A binder for this site on the chemotaxis protein CheW, from an unclassified Treponema, has a mixed chemical problem to solve. Valine-rich strands lie among acidic side chains and loops, so it must cover greasy patches without leaving charges or backbone groups short of partners. The binder here is a nanobody, numbered sequentially along its chain. Nothing was tested at the bench: all structures and changes in binding are a model's predictions.

Target: MDNGEIGVTDGNQYLTFDIGEERYAVKVASVEVVLEMAAVTRVPKCPPHIRGVINHRGSVVPVVDLRVVFGLEPAELSAGASVIVSQVKFEGEILTAGVLADAVQEVVEIDEGFMEPPPSFGSRMDGKFVQGIGKRGNDFVILLDLESALSAASGAKDRI

Starting nanobody: QVQLQESGGGLVQAGGSLRLSCTYSGQTDSIRLVGWFRQAPGKERETVATILLGGGITQYADAVKGRFTISRDNAKDTVYLEMNSLKPEDTAVYYCASISISLGGNAKWNWGQGTQVTVSS

The predicted pose of the binder on its target:
């Protein structure tokens, strides 16, 4: 019996969350921990896309406001806001950052048959941060290309 | 190099309850998600419930919502499945599995050996 046939491959489990009015998803393999905003220490004079830092397992990890990376306006955070501590592999290195979310929702399965190519509408994003659009009943979920988003946020195009 | 060990299966009458345990060991810092899966004779393996270890966010199959509860104790490296109001249709081998990050940064599934749950009518 092949253990990969029942949607148990590493590519089909996603964590969903909200940024503004839109629902996003990232692969659960990329999610190290979800923390409350109380863990975030604000740092004066950070670039606009950096909300602050967290101490994660002894390391200083930046908290990224993806609204700013997407070219949207920063917004006041709700009491329910969370930080999704995420890790991605970029050019052989591990990038670690907290992703700011207005609300974290659930873990879901999204199979390839329910994924559509990214559209080119509705934002300044030209598809470089969107892996695809997933369908969940009557709802849509933006499958975030987390590697592209975090590398853009860190200015890591030519990183070490 | 994550190892998973299930326990708590057995025979129970319909309407009864069981608690399954999954203890994980090895490189436990690499584990992102743990879940319970089941396979009845002649059927494909299906997801029962999952929990994201970093935050405790859960997912349930529709067939078990309201009857089963997944939970974790990170201090004991253990995930539980509380199964209530059991039905004969819940009869299956139950597997614990995890999604982990390998040393190379790639996601990998790890599987336990399974524990039999039999619900008699």

Each variant is made from the baseline, the best design up to that point, and compared with it. All mutations are in the nanobody.

Q: What does I101V, in CDR3, do?

A: It is predicted to strengthen binding and becomes the baseline. Ile101 rests against target Ala29, and valine keeps that contact with one carbon fewer. The smaller branched side chain apparently suffices, though the contacts do not explain the gain.

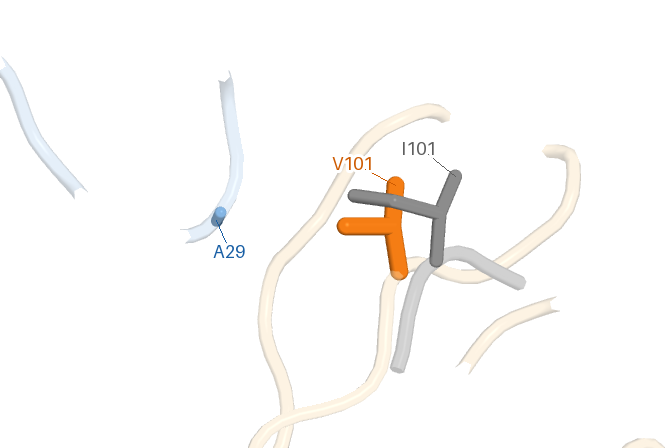
I101V beside target Ala29, with the old side chain gray, the new one orange and the target's residues blue. Dashes in these pictures mark polar contacts in a single prediction; only those that persist from model to model count as bonds in the text.

Q: What follows from I57V/G104P, in CDR2 and CDR3?

A: Computed binding goes up, and both mutations are kept. Ile57 lay against target Glu106, while Val57 also reaches target Leu15, Val104 and Val107. The binder's Gly104 only grazed target Lys89, whereas proline settles against target Gln87, Val88 and Ile94. Binder Arg32 trades hydrogen bonds to target Gln87 and the Ala29 backbone for one to the Val31 backbone and a salt bridge with Glu32. Broader nonpolar contact may help, but neither mutation can be credited alone.

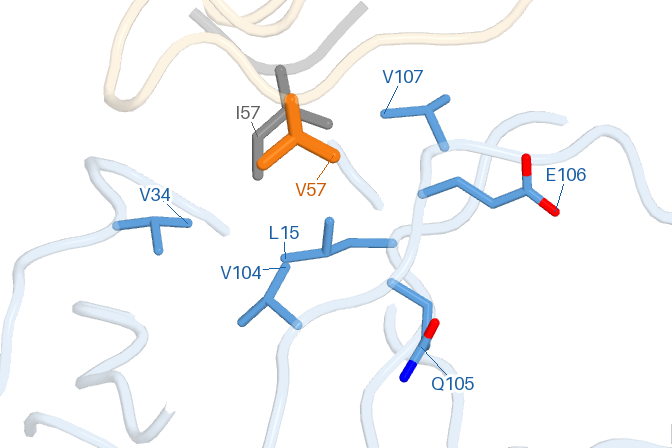
I57V with target Leu15, Val104, Glu106 and Val107 among the residues drawn.

Q: How does R32V/G54D, in CDR1 and CDR2, compare?

A: It is far less likely to bind, by the model, which cannot place it reliably. Valine cannot reproduce Arg32's side-chain bonds to target Val31 and Glu32. Binder Gly54 had bonded backbone to backbone with target Val34, and aspartate would bring a negative charge near that strand. Either change could be responsible.

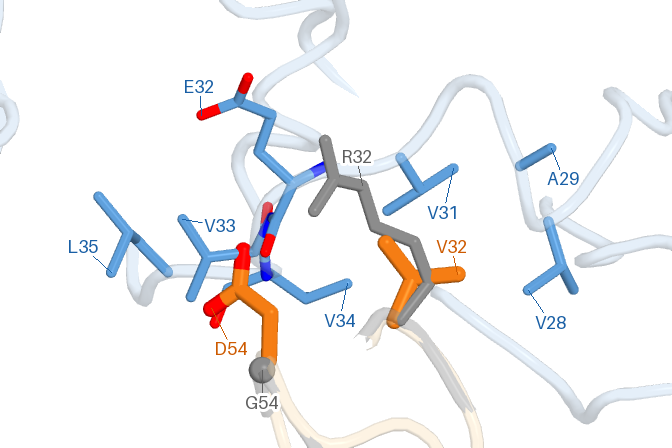
R32V/G54D laid onto the baseline pose, near target Val31, Glu32 and Val34.

Q: What about Q59F/W109Y, in CDR2 and CDR3?

A: This pair comes out far behind in the prediction. Gln59 hydrogen-bonded to target Gln13 and lay against Val107 and Val108; phenylalanine cannot make that bond and only skims target Glu106 and Val107. Tyr109 keeps tryptophan's contact with target Val8 but not with Gln13. Both mutations thus give up Gln13, a plausible shared cost.

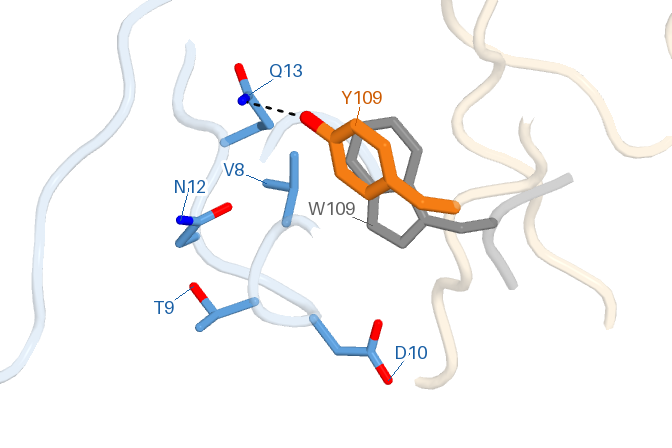
W109Y with target Val8, Thr9, Asp10 and Gln13.

Q: What happens with P104F, in CDR3?

A: Computed binding drops sharply. Proline's contacts with target Gln87, Val88 and Ile94 give way to a glancing touch on Lys89. The pose shifts, and binder Arg32 loses its bonds to target Val31 and Glu32. The aromatic ring is probably too bulky for this part of the loop.

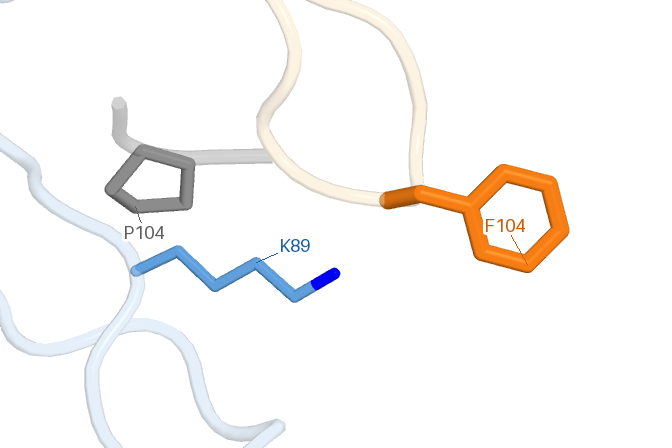
P104F near target Lys89, with the old binder laid onto the new pose.

Q: How does T50S/P104L, in CDR2 and CDR3, fare?

A: It is predicted to weaken binding greatly, and no dependable pose emerges. Thr50 only brushed target Gln13 and Val107, while leucine replaces the compact proline beside target Val88 and Ile94. Trouble with bulk at binder position 104 would fit the phenylalanine result, but serine's share is unknown.

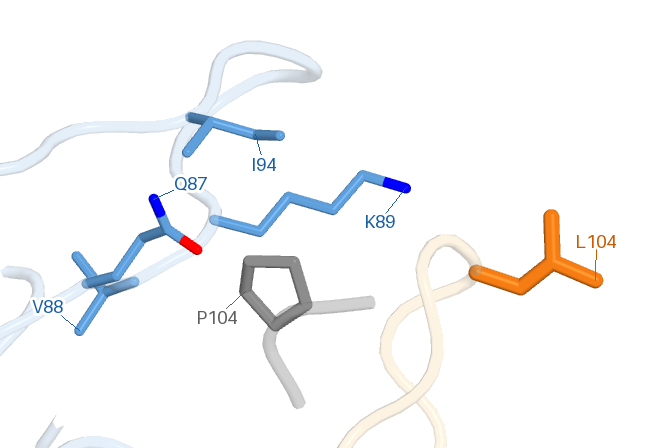
P104L laid onto the baseline pose, beside target Gln87, Val88, Lys89 and Ile94.

Q: What is the effect of R32L, in CDR1?

A: The model makes this variant much less likely to bind. Leucine touches target Val31 and Val33 but cannot replace arginine's hydrogen bond or salt bridge. The pose moves: binder Gly55 takes over from Gly54 in pairing with target Val34, and binder Thr47 loses its bond to target Glu109. This lone mutation suggests that arginine's polar tip helps hold the binder in register.

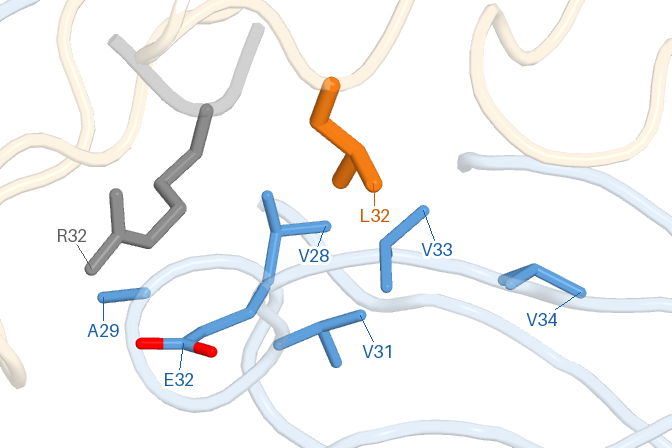
R32L among target Ala29, Val31, Glu32 and Val33.

Q: Where does P104L/W109F, both in CDR3, land?

A: Far behind the baseline in the prediction, with its placement uncertain. Leucine again replaces the proline beside target Ile94, and phenylalanine offers a smaller ring than the tryptophan that spanned target Val8 and Gln13. Their separate costs cannot be read from this pair.

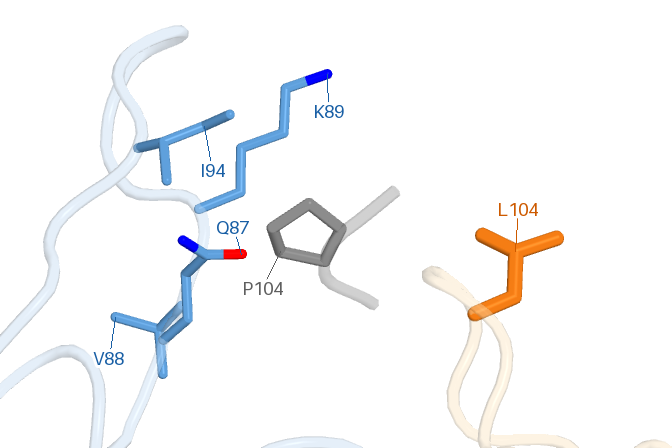
P104L laid onto the baseline pose, with target Gln87, Val88 and Ile94 nearby.

Q: What comes of P104G/G105S, neighbors in CDR3?

A: The variant is more likely to bind, by the model, and is the new baseline. Gly104 gives up proline's contacts, and position 105 has no lasting target contact before or after. Elsewhere, binder Ser102 gains a backbone-to-backbone hydrogen bond with target Ala29, Ile99 meets that same alanine, and binder Leu33 reaches target Gln13. The Arg32 salt bridge disappears, as do Val57's contacts with target Val104 and Val107. The pair may work indirectly, letting the loop settle against Ala29.

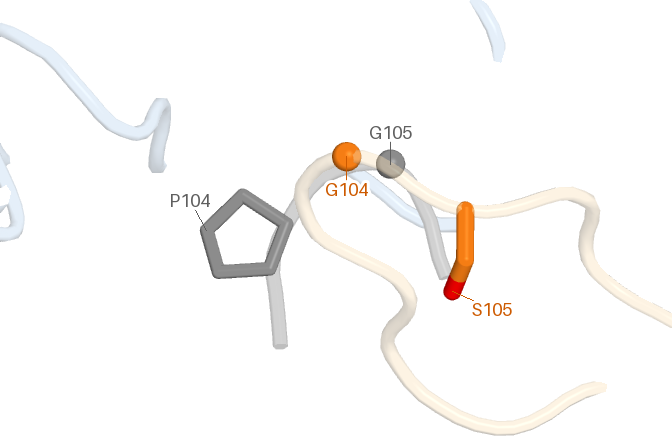
P104G/G105S with the old binder laid onto the new pose and no target residue close enough to draw.

Q: What does G54Y/S102I, in CDR2 and CDR3, bring?

A: A steep fall in computed binding. Tyr54 keeps the backbone bond to target Val34 and adds contact with Val33, but Ile102 loses serine's backbone bond to target Ala29. Binder Phe37 leaves target Val8, and binder Leu103 leaves target Gln87. Arg32's salt bridge returns without rescuing the variant. A disturbed CDR3 is one possible cause, though tyrosine may contribute.

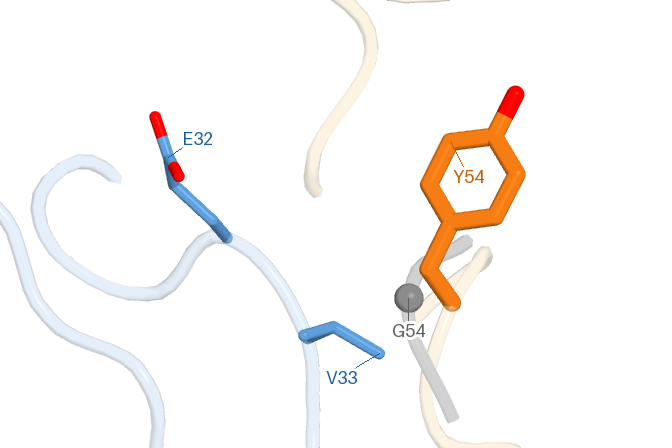
G54Y next to target Glu32 and Val33.

Q: How does L33F/S100T, in CDR1 and CDR3, perform?

A: It is predicted to bind far more weakly, and the model finds no convincing pose. Leu33 fitted among target Gln13, Val28 and Val107, while Ser100 just grazed target Ala29. Both replacements are larger, so crowding is a reasonable but unconfirmed explanation.

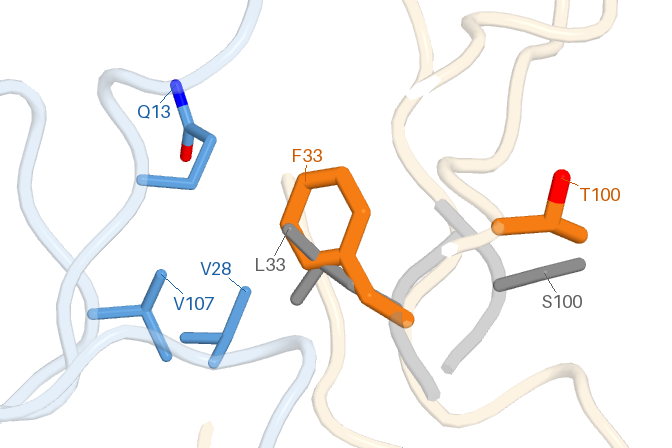
L33F/S100T laid onto the baseline pose, with target Gln13, Val28 and Val107.

Q: What does K108R, in CDR3, do?

A: Computed binding is essentially unchanged, so the baseline stays. Lysine already lay against target Asp10, and arginine adds a salt bridge to it, while binder Thr47 loses its hydrogen bond to target Glu109. The two may offset each other, or a bridge to this loop may be worth little in competition with water.

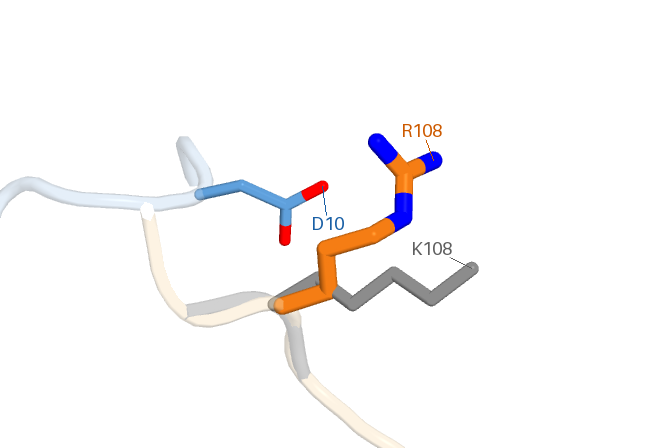
K108R beside target Asp10.

Q: What is the result of G54P/G55A, in CDR2?

A: The prediction puts it far behind and leaves its pose unresolved. Gly54 paired with the backbone of target Val34, and Gly55 lightly touched target Val33 and Val34. Proline has no backbone NH to donate, and both replacements restrict the loop's shape, which could spoil that pairing.

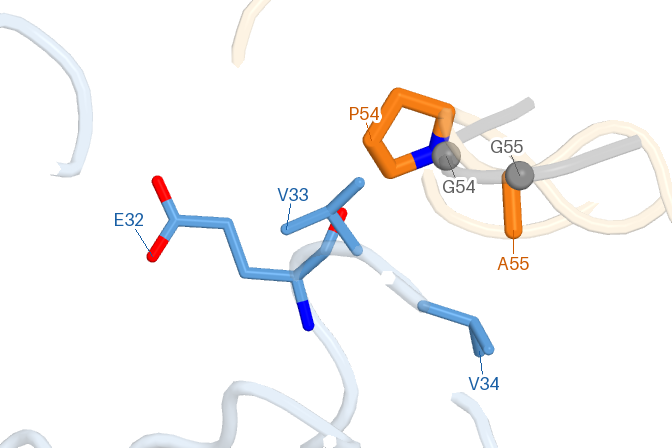
G54P/G55A laid onto the baseline pose, along target Glu32, Val33 and Val34.

Q: And G54M/N106Y, in CDR2 and CDR3?

A: It is much less likely to bind, by the model, with no trustworthy placement. Methionine adds bulk where Gly54 met target Val34, and tyrosine replaces an asparagine that scarcely reached target Lys27. The old contacts do not single out a cause.

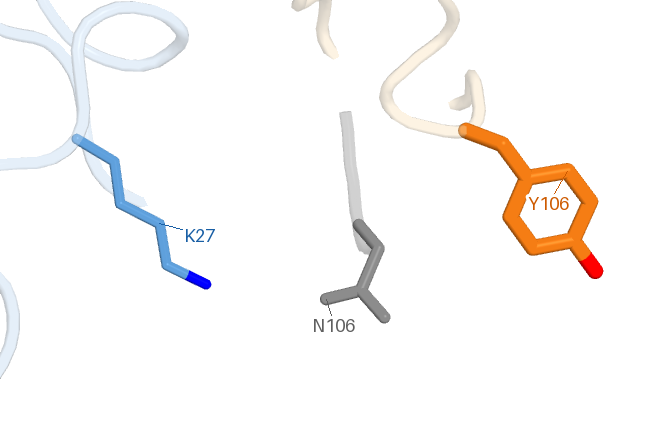
N106Y laid onto the baseline pose, near target Lys27.

Q: How does L52R/L103W, in CDR2 and CDR3, turn out?

A: Computed binding goes far down, and the pose is undetermined. Leu52 covered target Leu15, a greasy partner poorly suited to arginine's charge. Leu103 lay against target Gln87 and Ile94, where tryptophan may be too large. Either mismatch could account for the loss.

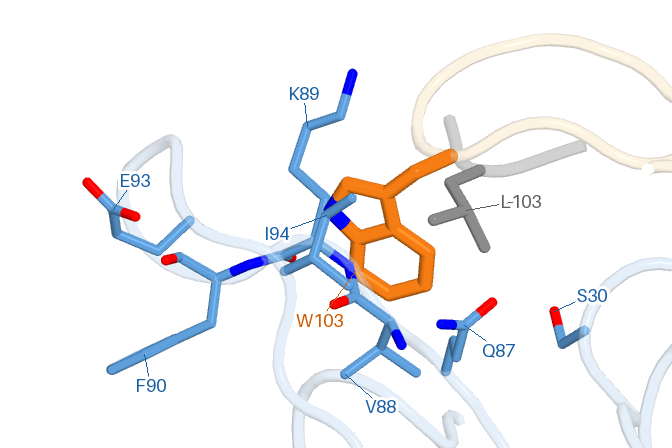
L103W laid onto the baseline pose, among target Gln87, Val88, Lys89 and Ile94.

Q: What happens with R32D/G54Y, in CDR1 and CDR2?

A: It is predicted to weaken binding severely, and the model cannot settle on a pose. Aspartate cannot donate Arg32's hydrogen bond to the backbone of target Val31, and it may repel target Glu32. Tyrosine again replaces the glycine beside target Val34, so the blame cannot be divided.

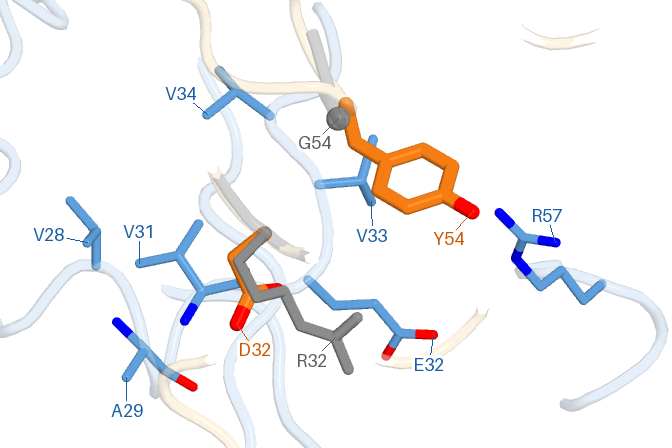
R32D/G54Y laid onto the baseline pose, near target Ala29, Val31, Glu32 and Val34.

The best design overall carries I57V/I101V/G105S, with Gly104 restored. It comes out far ahead of the starting nanobody in the prediction, and its interface is modelled with confidence.

Final nanobody: QVQLQESGGGLVQAGGSLRLSCTYSGQTDSIRLVGWFRQAPGKERETVATILLGGGVTQYADAVKGRFTISRDNAKDTVYLEMNSLKPEDTAVYYCASISVSLGSNAKWNWGQGTQVTVSS

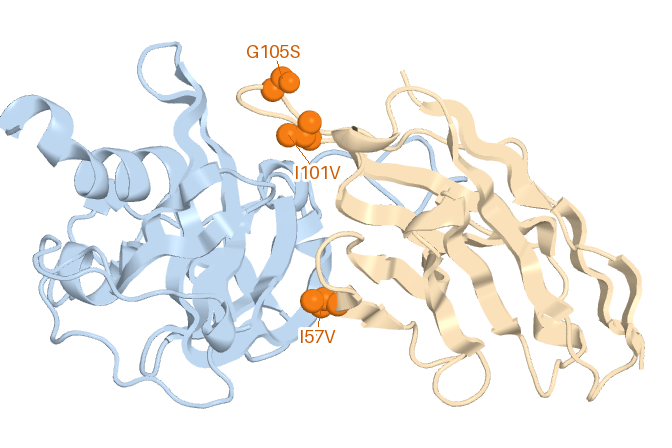
The whole final complex, target pale blue and binder pale orange, with side chains that differ from the start as orange spheres.

For this target, the predictions favor arginine at binder position 32, lying against target Ala29 and Glu32 and bonding to the Val31 backbone; its salt bridge appears optional. Medium aliphatic side chains suit the greasy patches, with binder Leu33 on target Val28 and Val107, Leu52 on Leu15, and Leu103 on Ile94. Valine serves at binder positions 57 and 101. Backbone hydrogen bonds join binder Gly54, Ser102 and Ala107 to target Val34, Ala29 and Gly11, respectively. Binder Trp109, Phe37 and Trp111 cover the target's N-terminal stretch from Val8 to Gln13, beside a positive residue at binder position 108 facing target Asp10.

The predictions argue most directly against trading Arg32 for a greasy residue or putting a large ring at binder position 104. Replacing Gly54, shrinking Trp109 and enlarging the interface leucines also look unfavorable, although each was tried only alongside another mutation.